Side-chain replacements in a minibinder against endoribonuclease YbeY

The target was endoribonuclease YbeY from Actinomycetota.

Target sequence: MIELDLIDAPEELGPPALAALAAAGVDDGHLAIELVDAERIGELNREHRGRDRPTDVLSFPVDATGPAVEPRELGDVVICPEHTEDLIEAVVHGVLHLCGYDHEADGGEMLALQARVLEGL

Starting binder sequence: MSEVERLLELFDRTLEEAFRIKENGEDPERVRYLYRLAFALRRELRSMGVRVFMGLPYILWRKRRRQ

Structure prediction before any mutation:
């Protein structure tokens, strides 16, 4: 069972997030998606990514890979709408990261999956 | 200690205990209870205007244990 918390975020982000989870084969766990302002995401990015510049999406995975330990916590997706051209795409991208995908370390698998999810919305 | 500071400390300690137990594979029902408690603490903190995350404490906890 999926428990999705939308925090300061519109309900329309729910279906894209659920679609990304289904495409990744994830059918159990808790995750949160939160919208924050530019100041907040800049602070998070500097603290955890060594950058001094704002970003549009940060993911903080917990139980992304390996055998599922019940209960499964997927982690948090944090999005800055002021820096985001496509909020639906940002949600899908961030959720796939929580599921263990990493487009900087794969052969294009994550971005291909992301595109398929977006086409099916 | 203010109420917010008390709740933040409890949130952190609750998650750290859950992460430790989960890493050891010992008691999944205890982990479930601690995660549920952390969710409730997050809701309370957010009602007071304080934003917290589940994944950020995990990343920081993992860094300390690896170093």
């Amino acid at each position: 069972m999926i428990e999705l918390d939308l925090i300061d975020a519109p309900e329309e982000l729910g279906p894209p997030a659920l679609a990304a989870l289904a495409a990744a084969g994830v059918d159990d766990g808790h995750l949160a998606i939160e919208l924050v302002d530019a100041e907040r995401i800049g602070e998070l990015n500097r603290e955890h990514r060594g950058r001094d510049r704002p970003t549009d999406v940060l993911s903080f995975p917990v139980d992304a890979t390996g055998p599922a330990v019940e209960p499964r916590e997927l982690g948090d997706v944090v999005i800055c709408p002021e820096h985001t051209e496509d909020l639906i795409e940002a949600v899908v991208h961030g959720v796939l990261h929580l599921c263990g995908y990493d487009h900087e370390a794969d052969g294009g698998e994550m971005l291909a999956l992301q595109a398929r999810v977006l086409e099916g919305l | 200690m203010s109420e917010v500071e008390r709740l933040l400390e409890l949130f952190d300690r609750t998650l750290e205990e859950a992460f430790r137990i989960k890493e050891n594979g010992e008691d999944p029902e205890r982990v479930r209870y601690l995660y549920r408690l952390a969710f409730a603490l997050r809701r309370e903190l957010r009602s007071m205007g304080v934003r917290v995350f589940m994944g950020l404490p995990y990343i920081l906890w993992r860094k300390r244990r690896r170093q």

All structures and binding effects were predicted by computation, and none was measured experimentally.

With Lys22→Met applied to helix 1 of the binder, predicted binding fell below that of the starting design, which served as the reference. Lys22 had formed a salt bridge with target Asp63, which neutral methionine cannot do. The variant could not be placed reliably on the target, so its contacts could not confirm this explanation.

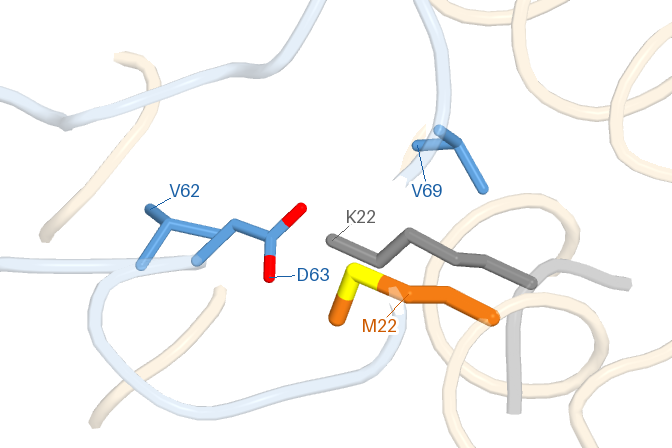
Lys22→Met near target Val62, Asp63 and Val69, with the old side chain gray, the new one orange and target residues blue. Dashes in these pictures mark polar contacts in a single prediction; the text counts only contacts that most of the models share.

The predicted affinity conferred by Phe39→Tyr, in helix 2, exceeded that of the reference. The ring still rested on target His30, while the added hydroxyl formed a hydrogen bond to target Glu73, the likely source of the gain. This variant became the reference.

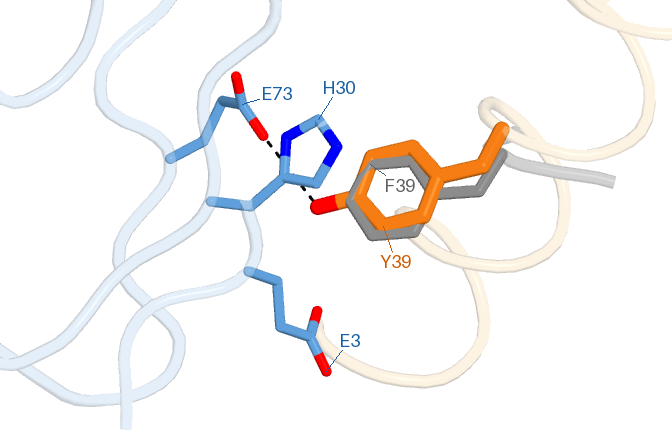
Phe39→Tyr with target Glu3, His30 and Glu73.

According to the model, Phe19→Leu/Tyr58→Asn likely diminished binding. Both aromatic rings, in helices 1 and 3 respectively, had lain against target Val62, and neither smaller residue held a lasting contact. Binder Lys22 also lost its hydrogen bond to the backbone of target Val69. The effects of the two replacements could not be separated.

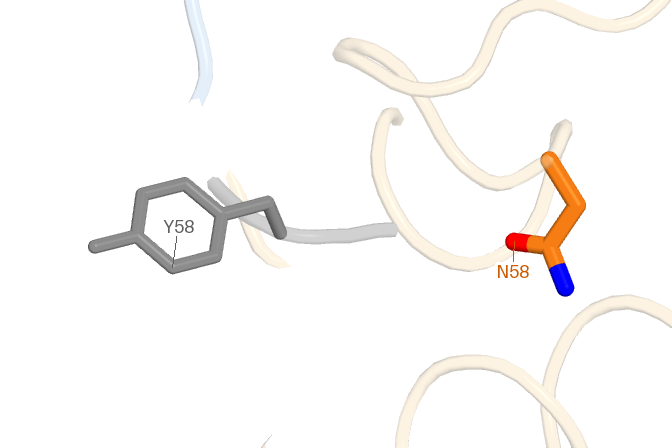
Tyr58→Asn, with the old binder superimposed on the new pose and no target residue near enough to draw.

Lys22→His was tried next, and computed affinity worsened greatly. Lysine had paired with target Asp63 and hydrogen-bonded to the target backbone at Val69 and Pro71. Histidine instead hydrogen-bonded to Asp63 and the backbone of target Pro67, while binder Val31 and Tyr35 came away from Pro71. Taken with the methionine result, this suggested that the target loop favored a long, positively charged side chain.

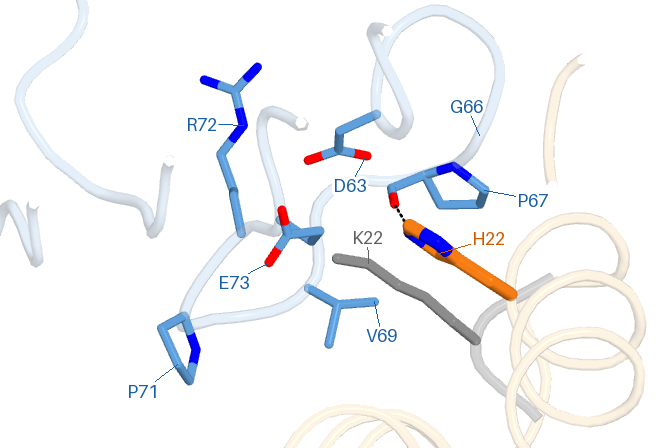
Lys22→His with target Asp63, Pro67, Val69 and Pro71.

The Gly55→Asp variant, altered in helix 3, was predicted to bind less tightly than the reference. Aspartate touched target Phe60, but the backbone hydrogen bond that glycine had made to target Asp76 disappeared. Glycine, having no side chain, probably allowed the close approach that this bond required.

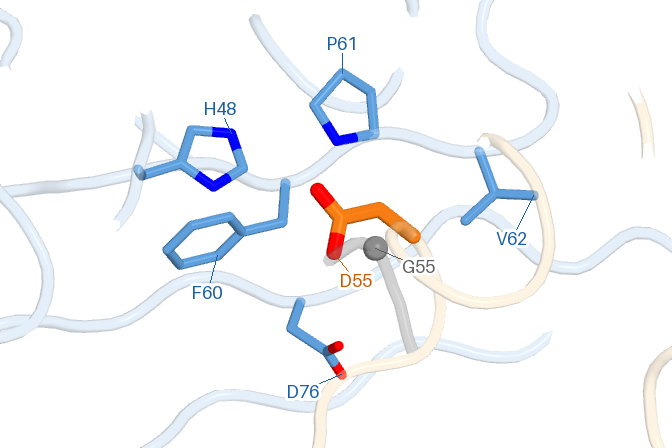
Gly55→Asp with target His48, Phe60 and Asp76.

With Tyr35→Arg applied to helix 2, modelled binding was reduced. Tyrosine had packed against target Pro71 and Glu73. Arginine kept the Glu73 contact and gained a salt bridge to target Asp63 and a hydrogen bond to the Pro71 backbone. These polar links apparently did not make up for a flat ring lying on proline.

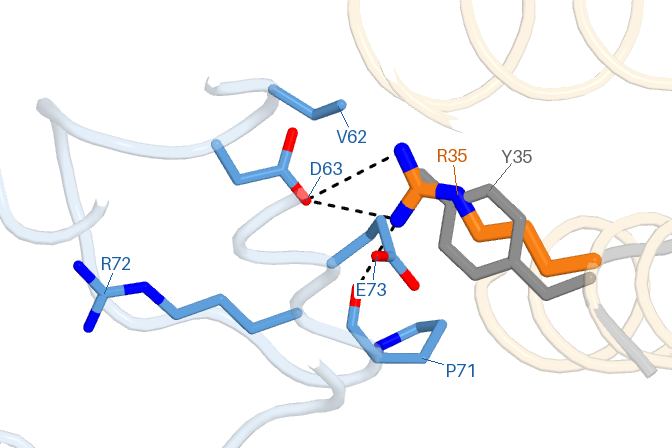
Tyr35→Arg with target Asp63, Pro71 and Glu73.

The computed affinity conferred by Ile59→Glu, in helix 3, surpassed that of the reference. Isoleucine had only grazed target Phe60, whereas glutamate formed a salt bridge with target Arg49, and binder Arg51 gained contact with target Val36. Exchanging a marginal hydrophobic contact for a charge pair probably explained the gain, and the replacement was carried into the reference.

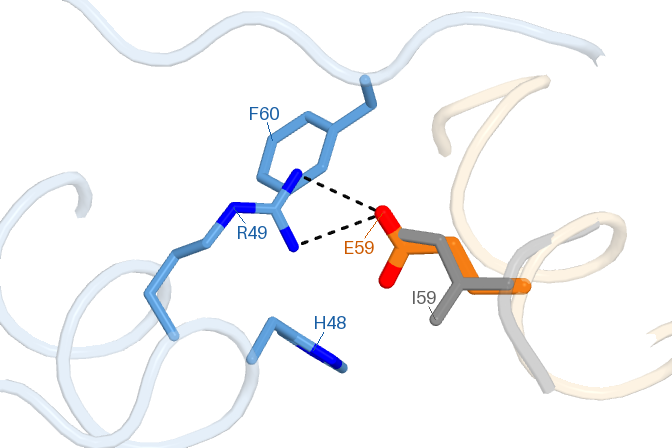
Ile59→Glu with target His48, Arg49 and Phe60.

The model indicated that Glu29→Arg likely had little effect on binding. Neither residue at this helix 2 position engaged the target consistently, so the reversed charge presumably had no close partner. The replacement was not kept.

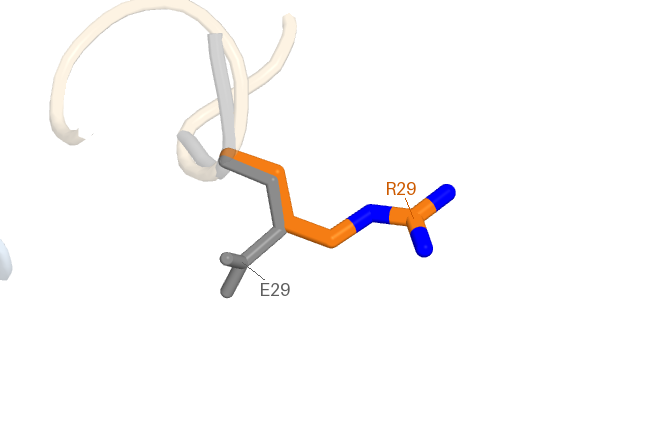
Glu29→Arg, with no target residue close enough to show.

For Gly55→Leu, predicted affinity worsened sharply. Like aspartate, leucine reached target Phe60 but gave up the backbone hydrogen bond to target Asp76, and binder Leu56 parted from target His48. Because both a charged and a hydrophobic residue fared worse than glycine, lack of room was the likelier cause.

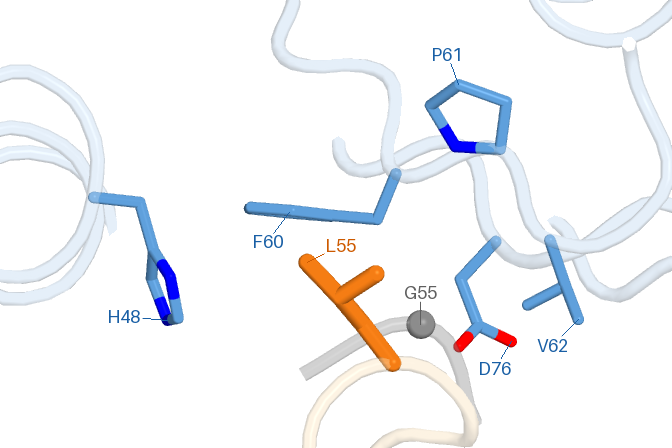
Gly55→Leu with target His48, Phe60 and Asp76.

The modelled complex with the Arg46→Val variant was less tight than the reference complex. The long arginine side chain had extended from helix 2 to target Ile7. Valine, although hydrophobic, made no persistent contact and was probably too short to span the gap.

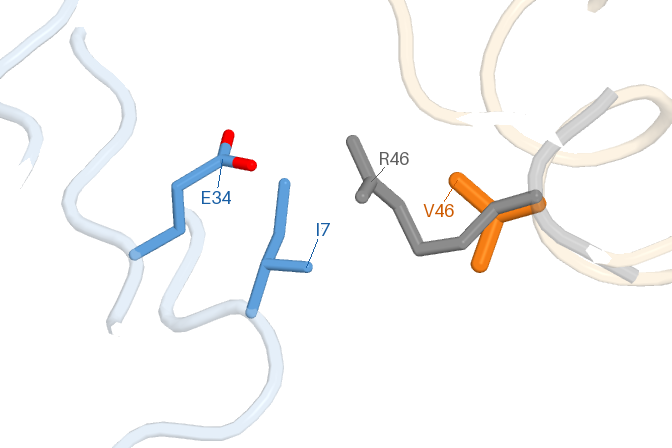
Arg46→Val with target Ile7 and Glu34.

With Tyr39→Ala applied, predicted binding was greatly reduced. Alanine only brushed target Asp5 and His30, and the hydrogen bond to target Glu73 was gone. The binder shifted, breaking the links from its Arg51 to target Asp8 and from its Gly55 to target Asp76. A large residue here thus seemed to help position the whole binder.

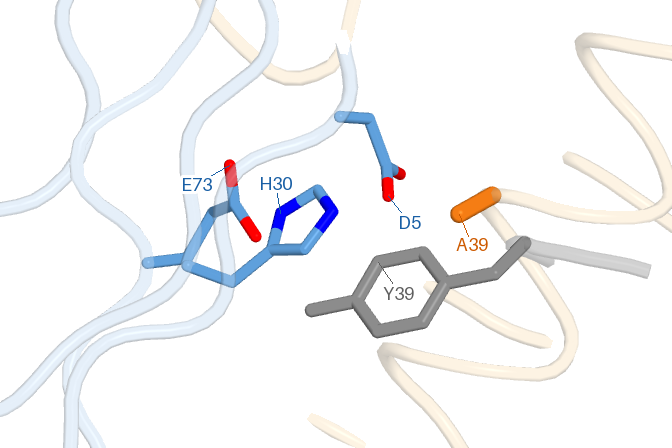
Tyr39→Ala with target Asp5, His30 and Glu73.

The expected affinity conferred by Phe53→Leu/Leu60→Arg exceeded that of the reference. In the binder loop before helix 3, Leu53 kept phenylalanine's contacts with target Leu44, Asp76 and Val78 and exchanged target Glu34 for Phe60, a better match for a nonpolar side chain. Binder position 60, in helix 3, had no stable contact before or after. The contacts therefore pointed to Leu53, but neither replacement was tested alone. Both entered the reference.

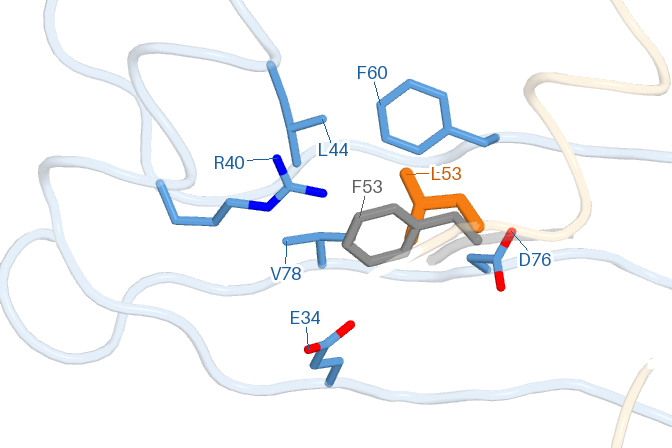
Phe53→Leu with target Glu34, Leu44, Phe60, Asp76 and Val78.

According to the model, Leu56→Trp in helix 3 likely weakened binding. Leucine had touched both His48 and Phe60 of the target, whereas tryptophan kept only His48, and binder Leu53 lost contact with target Val78. The bulky indole may have fitted this patch poorly.

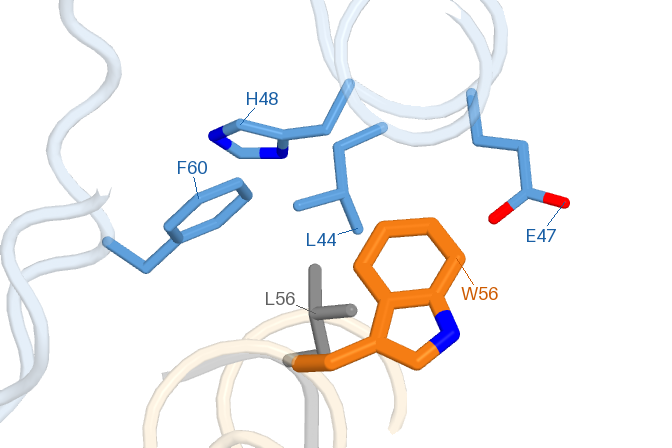
Leu56→Trp with target Leu44, Glu47, His48 and Phe60.

Met54→Gly was introduced into helix 3, and computed affinity dropped steeply. The backbone hydrogen bond to target Asp76 survived, but methionine's packing against that residue and target Glu73 did not. The pose moved, and binder Arg42, Gly55 and Leu56 lost contacts with target Asp5, Asp76 and His48, respectively. The methionine side chain appeared to brace the surrounding interface.

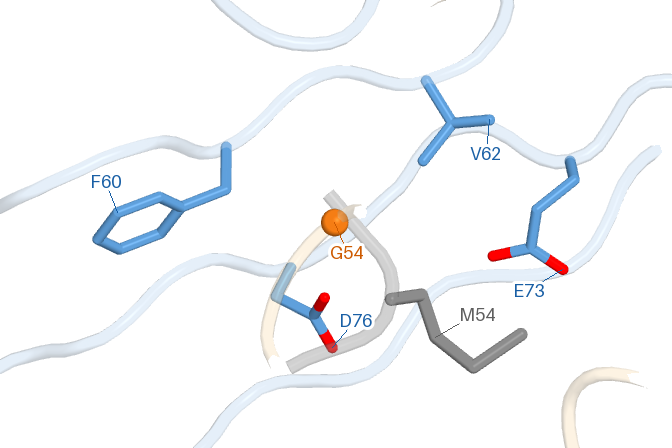
Met54→Gly with target Phe60, Val62, Glu73 and Asp76.

The Tyr39→Arg variant was predicted to bind about as tightly as the reference. Arginine still lay against target His30 and formed a salt bridge to target Glu3 in place of the hydrogen bond to target Glu73. Either residue could apparently cover the histidine while reaching an acidic partner. The reference retained tyrosine.

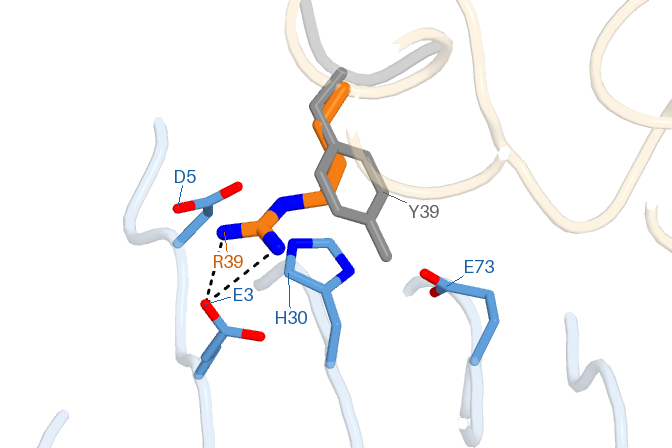
Tyr39→Arg with target Glu3, Asp5, His30 and Glu73.

With Tyr58→Ile applied, modelled binding was much reduced. Tyrosine had both packed against target Val62 and hydrogen-bonded to its backbone, whereas isoleucine made only glancing contact. The salt bridge from binder Glu59 to target Arg49 was also lost. Hydrophobicity alone seemed unable to substitute for the reach and hydrogen bonding of tyrosine.

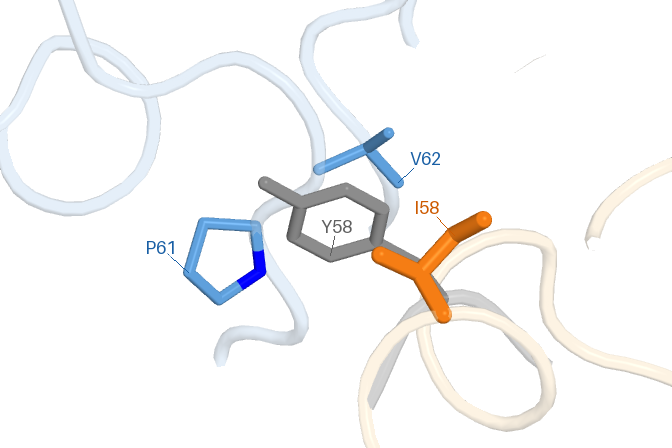
Tyr58→Ile with target Pro61 and Val62.

The predicted affinity conferred by Arg42→Tyr, in helix 2, trailed far behind that of the reference. Arginine had formed salt bridges with Asp5 and Asp76 on the target's strands, a surface that neutral tyrosine merely skimmed. The binder shifted, and its Lys22 lost the hydrogen bonds to target Val69 and Pro71. A positive charge between the aspartates probably anchored the pose.

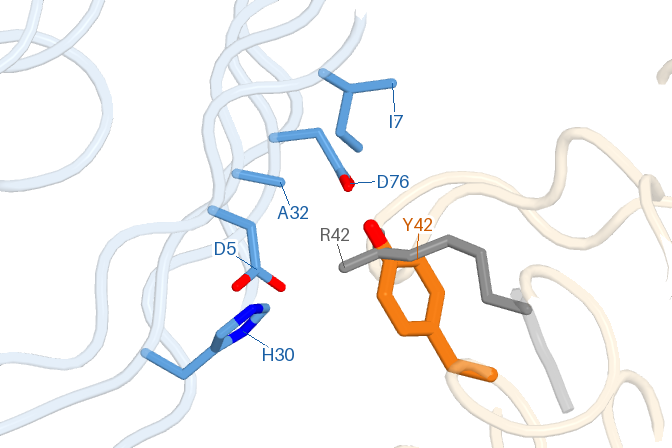
Arg42→Tyr with target Asp5, Ile7, His30, Ala32 and Asp76.

The model indicated that Arg51→His/Met54→His likely diminished binding by a large margin. In the binder loop, His51 offered a hydrogen bond to target Glu34 where arginine had formed salt bridges with target Asp8 and Glu34. Binder His54 kept the contact with target Glu73 and the backbone bond to target Asp76 but no longer packed against the latter, and binder Arg42 lost its bridge to target Asp5. Weaker charge pairing was a plausible cause, although neither replacement was isolated.

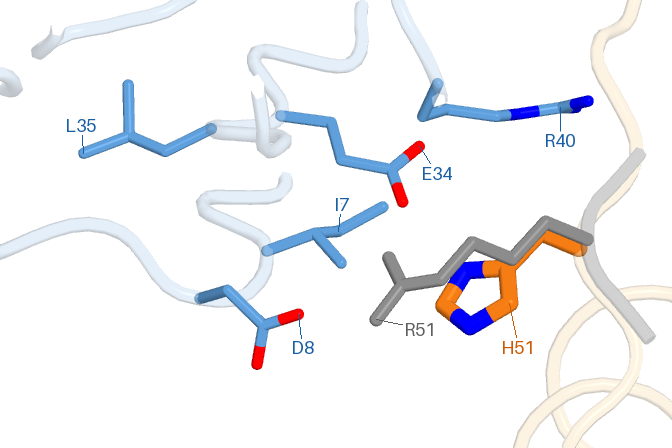
Arg51→His with target Ile7, Asp8 and Glu34.

The best design overall carried Phe39→Tyr/Phe53→Leu/Ile59→Glu/Leu60→Arg. It was predicted to bind far better than the starting design, and its interface was modelled with confidence.

Final binder sequence: MSEVERLLELFDRTLEEAFRIKENGEDPERVRYLYRLAYALRRELRSMGVRVLMGLPYERWRKRRRQ

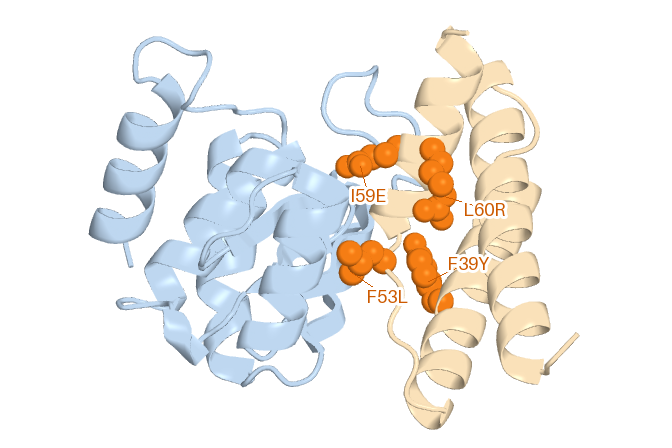
The final complex, with the target pale blue, the binder pale orange and the side chains that differ from the start shown as orange spheres.

The predictions favored a binder that met the target's acidic surface with long, positive side chains: Lys22 for target Asp63, Arg42 for Asp5 and Asp76, Arg46 for Asp8 and the adjacent Ile7, and Arg51 for Asp8 and Glu34. Opposite target Arg49, they favored an acidic residue at binder position 59. Tyrosine suited binder positions 35 and 58, against target Pro71 and Val62, while position 39 did best with a large, polar-tipped residue, tyrosine or arginine, over target His30. Around target Phe60 and Asp76, the preferred binder residues were the medium-sized, nonpolar Met54, Leu56 and probably Leu53, with Gly55 letting the backbone approach closely. The changes to avoid, as predicted, were adding a side chain at binder position 55, enlarging position 56, shortening positions 39, 46, 54 or 58, trading the ring at 35 for a charge, and removing the positive charge at 22, 42 or possibly 51.